Fitting a minibinder to a flavodoxin domain

A phenylalanine surrounded by methionines lies at the heart of this site on a flavodoxin domain-containing protein from Evtepia sp. Our binder is a helical miniprotein of 65 residues. All structures and outcomes here are computed, so treat them as plausible predictions that no experiment has checked.

Target sequence: MKQPILVTYRSVTGFTQQYAQWIAEALGGACRPLADLSKDDMAAYGTVIFGGRFHAGSVDGLKQAKALAAACQVPRFLVFATGATPAAAQDQIAAAWAANLTPEEAARIPHFYFPGGLRYEAMPLGDKLMMKAFSAMLRRKKNKTPDEQAMAEAITASYDLSAREHIAPLVDCVTGME

Starting binder sequence: DIFFEIFKRMLEELDEEEFRDFLRELYPEIRDDLDPEDLEEFKEIYRSGDPEAFPEFMRRLERRQ

Modelled complex:
Amino acid sequence: MKQPILVTYRSVTGFTQQYAQWIAEALGGACRPLADLSKDDMAAYGTVIFGGRFHAGSVDGLKQAKALAAACQVPRFLVFATGATPAAAQDQIAAAWAANLTPEEAARIPHFYFPGGLRYEAMPLGDKLMMKAFSAMLRRKKNKTPDEQAMAEAITASYDLSAREHIAPLVDCVTGME
Amino acid sequence: DIFFEIFKRMLEELDEEEFRDFLRELYPEIRDDLDPEDLEEFKEIYRSGDPEAFPEFMRRLERRQ
């Protein structure tokens, strides 16, 4: 019998949840929100995969997921993050992981980034206010860099960069096909 | 995420008067969405003219869920 796999997630606008569902389907695992887990639920699984979004410098729910995995002595723990950052922005993604994992954790915990997007219709008010402030600042700036100009145009509407095929490196890692 | 870090860099480019002008421009877009305590804090930041207080204020609003 294969050890069971749990994919758990903290999602606000749905991108992380979608990736968690795709991963669970690919691996034949359970898919449950982090908020629905009790303190002992992870103990039933040989592999736990946690997903959260990059938000204001942190991966939502990562601290709680790490604590639960440690308390349940989960043999194999992996993480992924989603965000509005394009996958090409590798330096920014690496810096974000360095802010969320110690060097020891980064060496021990496999971690992956999957681009999501912006979904204004699902944003909490605080996120919308931040986007209003950012948009106002971009409008004021007269000499935008090409990246700033591209961003000013991109944030005018919701967008979705997610794709099922992005999960392959994580699936290969779990199945040993790297 | 990338938006917050870019926002911080852009704020650092403003002098005190430009920062106040930015807040004056932003205020009507957000005032109806702020509770009274947050609105008073916004006004205190405006009066101080200190751009270093504003990123953390916005981060707190963003983290409310």

That phenylalanine is the target's F134, on a helix that also carries M130, M131 and M137. The binder meets this oily surface with helices 1, 2 and 4. Each design is compared with the reference, meaning the best design so far, which changes only when a new one beats it.

Q: Would F3N be a step backward for this binder?

A: Yes, predicted binding worsens sharply. The binder's F3, in helix 1, nestles among the target's A84, L118, M131, F134, M151 and I155. Asparagine reaches only F134. A small polar side chain probably leaves this greasy pocket underfilled.

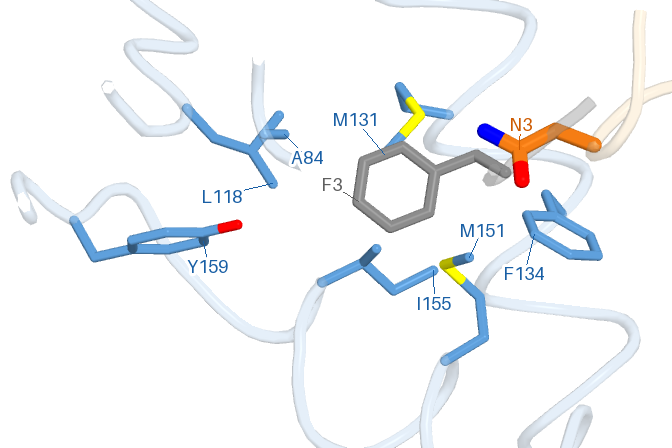
F3N near the target's A84, L118, M131, F134, M151 and I155, with the old side chain gray, the new one orange and target residues blue. Each close-up shows one of several predicted models, with close polar atoms joined by dashes; some don't hold up in repeat predictions, and the text doesn't count them.

Q: Is E62M likely to strengthen binding?

A: Yes, the model favors it. In helix 4, the binder's E62 lies against the target's H55 and M130, but also close to D127, another negative charge. Methionine keeps the first two contacts and adds A56, while the start of the binder picks up contacts with the target's F54, A56 and T85. Trading repulsion for nonpolar packing plausibly explains the gain. This design becomes the reference.

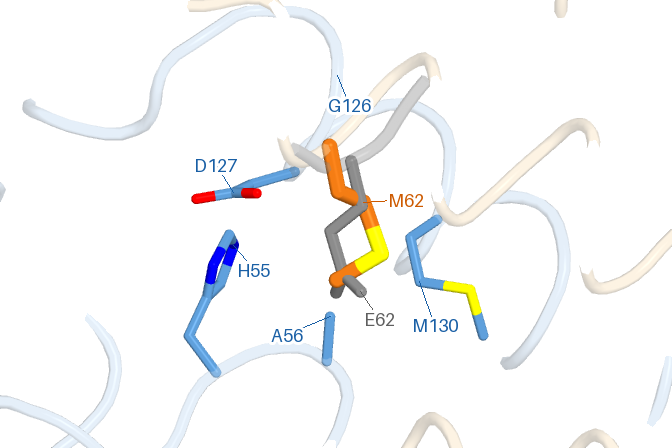
E62M with the target's H55, A56, G126, D127 and M130.

Q: In which direction does D33Y push binding?

A: Nowhere; predicted binding stays put. The binder's D33, in helix 2, touches the target's L125 and L129 and forms a salt bridge with K132. Tyrosine keeps both leucine contacts and gives up the bridge, which suggests that this charge pair is dispensable. The mutation is not kept.

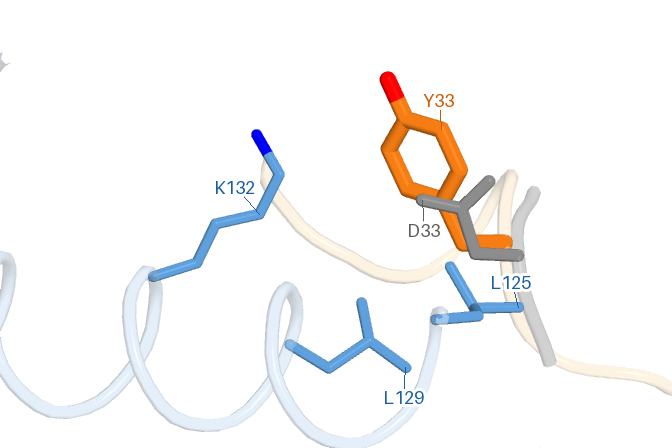
D33Y beside the target's L125, L129 and K132.

Q: Is F22V affinity-enhancing, affinity-reducing or affinity-neutral?

A: Affinity-reducing, by prediction. From helix 2, the binder's F22 spreads across the target's A133, A136, M137 and R140. Valine touches only M137. It is still hydrophobic, but seems too short to cover the patch, so F22 stays.

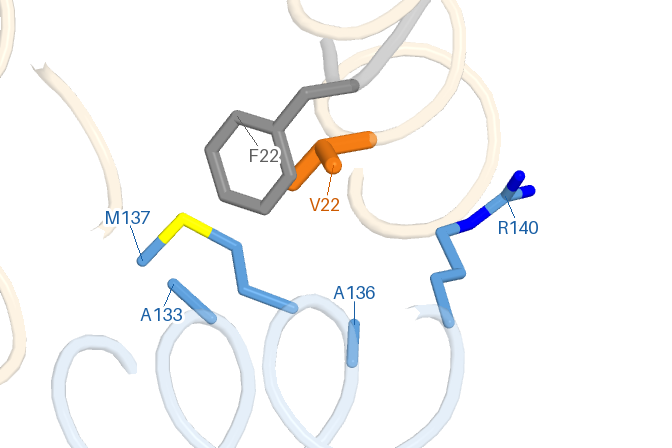
F22V facing the target's A133, A136, M137 and R140.

Q: Is the I2K+R59P version a better binder than the reference?

A: No, it is predicted to be a far poorer one. In the reference, the binder's I2 rests on the target's T85 and Q92, and its R59, in helix 4, hydrogen-bonds to the backbone of the target's A56. The mutant cannot be placed on the target with confidence, so there are no new contacts to interpret. Proline can disrupt a helix and lysine brings charge to a packing position, but either or both could be responsible.

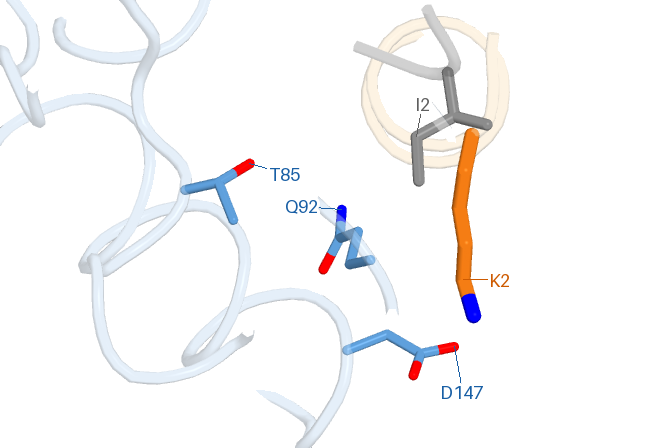
The I2K mutation with the target's T85, Q92 and D147.

Q: Does F3Y+I6N weaken or strengthen the binder's grip?

A: It strengthens the modelled grip. The binder's Y3 keeps all six pocket contacts of phenylalanine and adds a hydrogen bond to the target's Y159. One turn along helix 1, N6 touches the target's F134 and M151, as isoleucine did. A ring that fills the pocket while offering a hydroxyl to a polar partner is an attractive explanation, though neither mutation is tested alone. Both join the reference.

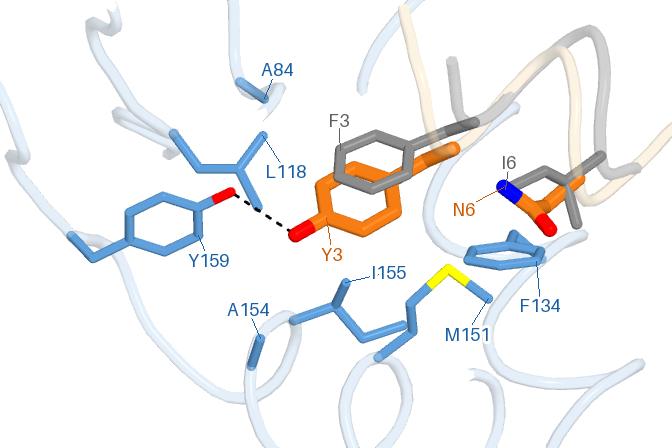
F3Y+I6N among the target's A84, L118, F134, M151, A154, I155 and Y159.

Q: Would F4Y set the binder back?

A: No, the prediction is more like standing still. Either ring at this helix 1 position lies against the target's A56 and M130. The added hydroxyl finds no hydrogen-bond partner on the target, which may be why it brings no benefit. The reference keeps F4.

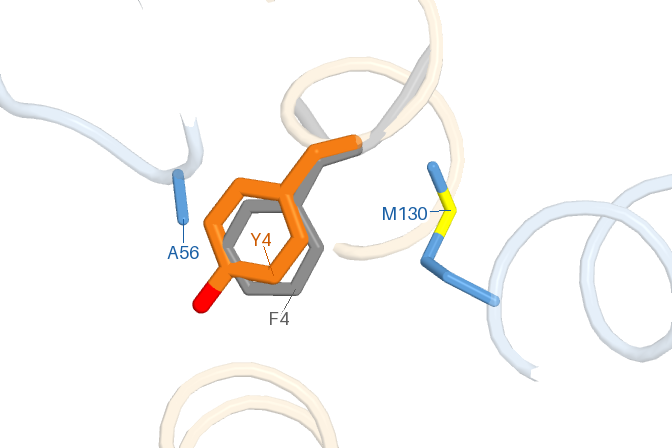
F4Y next to the target's A56 and M130.

Q: Is E29L expected to strengthen binding?

A: No, it is probably neutral. The binder's E29, in helix 2, makes a salt bridge with the target's R139 and a hydrogen bond involving backbone with K132. Leucine merely grazes those two and A136. Exposed polar contacts compete with water, so these may have been worth little. The reference is unchanged.

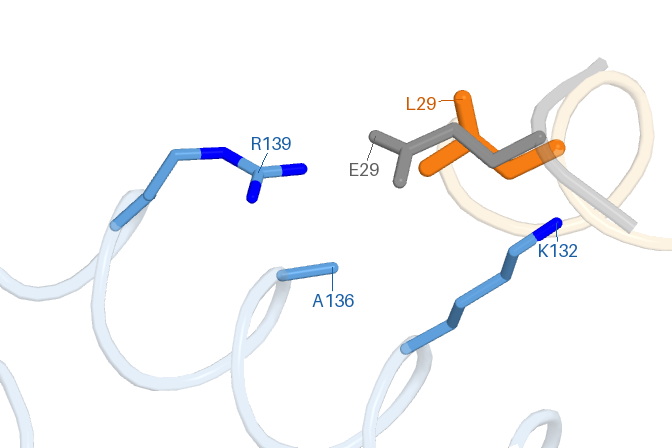
E29L near the target's K132, A136 and R139.

Q: Which way does D33P push binding?

A: Steeply downward, in the model. The binder's position 33 loses its hold on the target's L125, L129 and K132, and the whole binder shifts, breaking even the distant salt bridge from its E13 to the target's K141. Tyrosine shed the K132 bridge harmlessly, so the likelier cause is proline itself, which lacks the backbone NH a helix relies on. It is discarded.

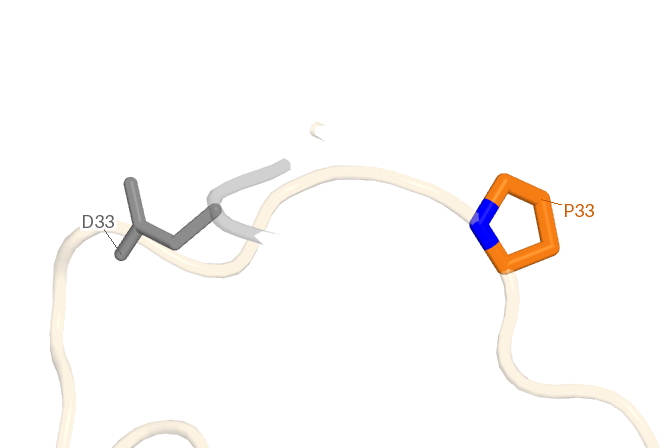
D33P, with the earlier binder overlaid on the new pose and no target residue near enough to draw.

Q: Does M58W+L61Q enhance affinity, reduce it or leave it alone?

A: It reduces predicted affinity. Both positions are in the binder's helix 4. M58 sits on the target's L129 and M130, and tryptophan keeps these and adds A133. L61 only brushes the target's G126 and L129, and glutamine brushes just G126. The contacts do not explain the decline. Crowding by tryptophan or the loss of a helix-friendly leucine might, but the pair cannot be separated, and neither is kept.

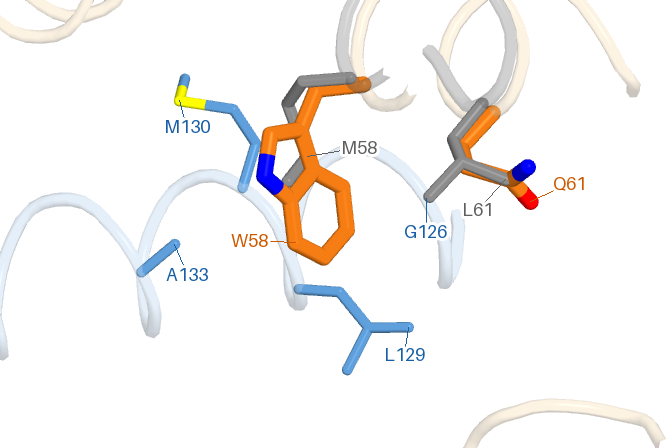
M58W+L61Q with the target's G126, L129, M130 and A133.

Q: Does the E25A version bind better than the reference?

A: No, they are computed to be on par. The binder's E25, in helix 2, forms a salt bridge with the target's R140. Alanine simply touches that arginine, and the binder's F22 loses contact with it. This looks like another charge pair that contributes little. E25 remains.

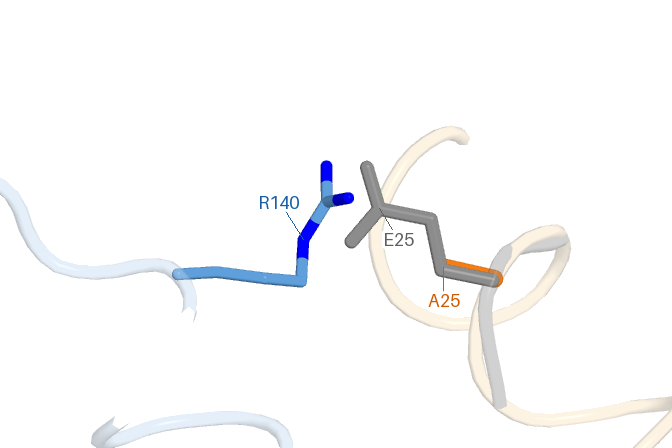
E25A beside the target's R140.

Q: Does I2Y loosen or tighten the binder's hold?

A: It tightens it, according to the model. At the start of helix 1, the binder's I2 contacts the target's A84, T85 and Q92. Tyrosine retains all three and extends to P86 and M151. Aromatic rings pack well against proline and methionine, so the wider coverage probably accounts for the gain. I2Y enters the reference.

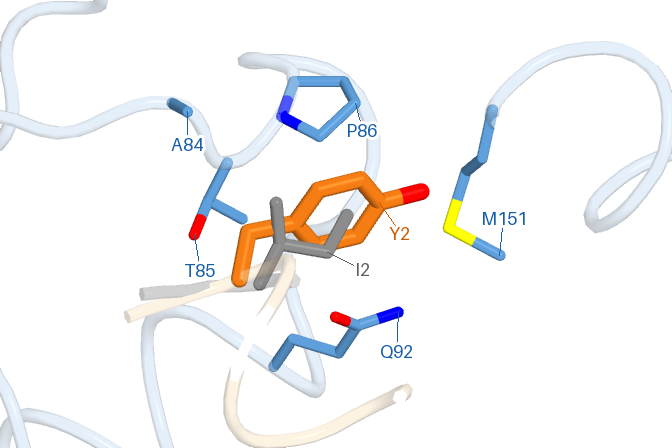
I2Y against the target's A84, T85, P86, Q92 and M151.

Q: Would Y2R+F22M be a step backward?

A: Yes, a long one in predicted binding. The binder's R2 makes no lasting contact where tyrosine touched five target residues. Its M22 holds the target's A133 and M137 but lets go of A136 and R140. The pose shifts, and the binder's D1 leaves the target's F54, H55 and A56. Two rings vanish at once, so the blame cannot be divided. The reference stands.

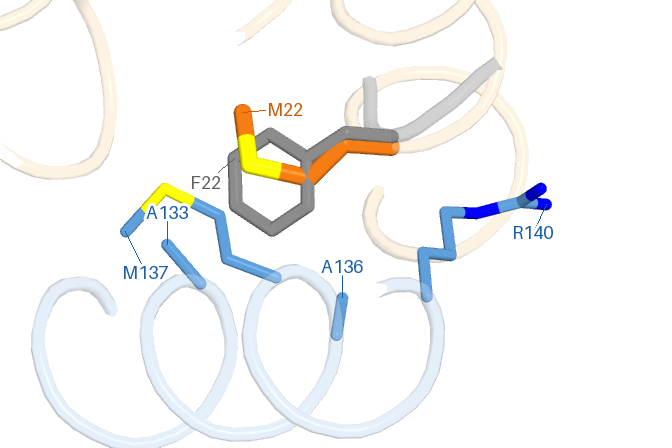
F22M with the target's A133, A136, M137 and R140, the earlier binder overlaid on the new pose.

Q: Is Y2R+E13K likely to strengthen binding?

A: No, it probably weakens it greatly. Again the binder's R2 finds no stable partner and its D1 loses the same loop contacts. In helix 1, E13 had paired with the target's K141 while sitting near the like-charged E148; lysine engages neither steadily. The recurring pattern casts suspicion on Y2R, although it is never tested alone. Both mutations are dropped.

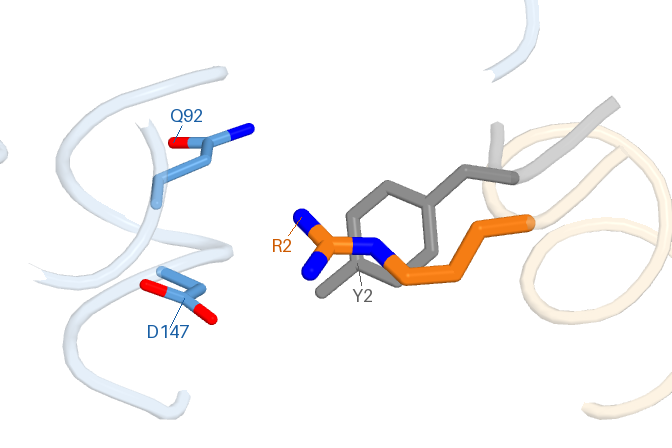
Y2R near the target's Q92 and D147, the earlier binder overlaid on the new pose.

Q: In which direction does M62D move binding?

A: Downward, the model predicts. The binder's M62 lies against the target's A56, D127 and M130. Aspartate hydrogen-bonds to H55 and the backbone of D127, but abandons A56 and M130 and puts negative charge back beside D127. The new bonds apparently cannot cover that cost. Methionine has now outperformed both acidic residues, and it stays.

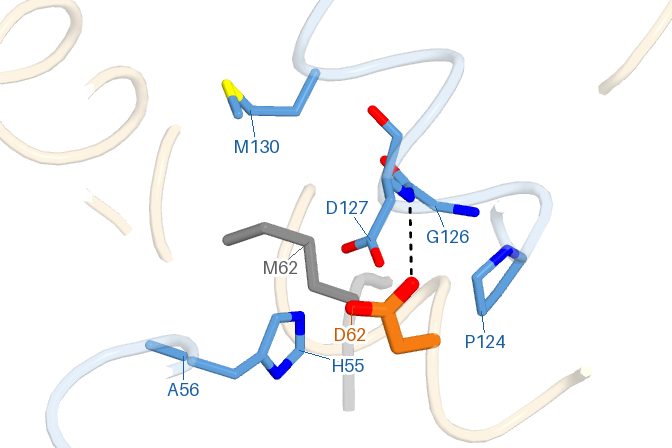
M62D among the target's H55, A56, P124, G126, D127 and M130.

Q: How should we categorise D33G: affinity-enhancing, affinity-reducing or affinity-neutral?

A: Affinity-neutral, as computed. Glycine at the binder's position 33 gives up the salt bridge to the target's K132 and scarcely meets L125 and L129. With both tyrosine and no side chain tolerated, the proline result looks even more like a backbone problem. The reference keeps D33.

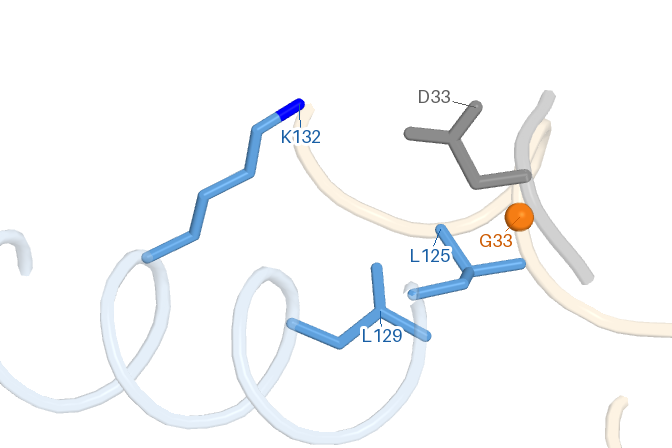
D33G with the target's L125, L129 and K132.

Q: Is the E13I+F54H version a better binder than the reference?

A: No, it is expected to be poorer. Isoleucine at the binder's position 13 loses the salt bridge to the target's K141, and the nearby M10 slips off the target's E148. The binder's own F54, in helix 4, has no consistent target contact, and histidine there only skims the target's A133. The lost bridge could matter, or F54 could support the binder's fold; this pair cannot tell us which. Neither is adopted.

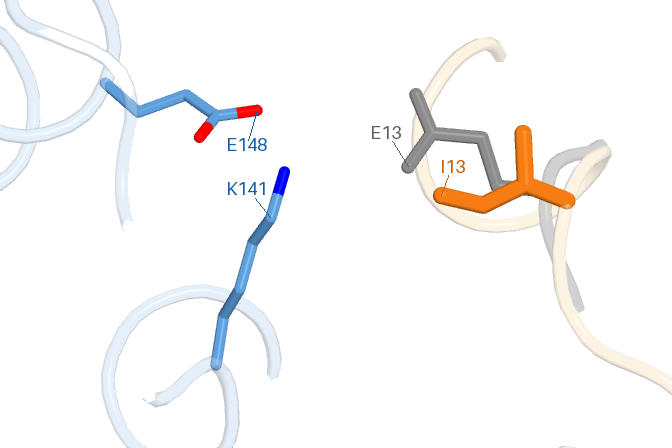
E13I near the target's K141 and E148.

The best design overall is therefore I2Y+F3Y+I6N+E62M. It has a confidently modelled interface and is predicted to bind far better than the starting binder.

Final binder sequence: DYYFENFKRMLEELDEEEFRDFLRELYPEIRDDLDPEDLEEFKEIYRSGDPEAFPEFMRRLMRRQ

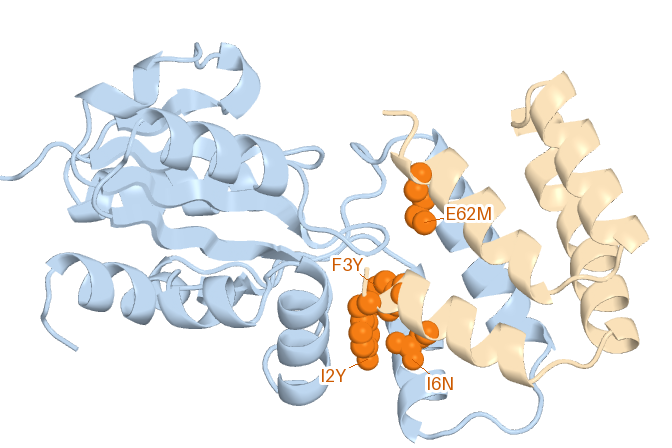
The final complex, with the target pale blue, the binder pale orange and side chains that differ from the start as orange spheres.

So what does this target want? The predictions favor aromatic rings at three binder positions: tyrosine at 2, spanning the target's A84 to P86, Q92 and M151; a ring at 3, filling the pocket by the target's F134, with tyrosine also reaching Y159; and phenylalanine at 22, covering the target's A133, A136, M137 and R140. At binder position 62, they favor methionine against the target's M130. The binder's F4, F7, M10 and M58 supply further nonpolar packing, though F7 and M10 are never varied. The salt bridges from binder positions 25, 29 and 33 each appear expendable.

The predictions argue against small side chains at binder positions 3 and 22, acids facing the target's D127, and proline at binder position 33. More tentatively, since these mutations only come in pairs, they discourage positive charge at binder position 2, proline at 59 and giving up E13.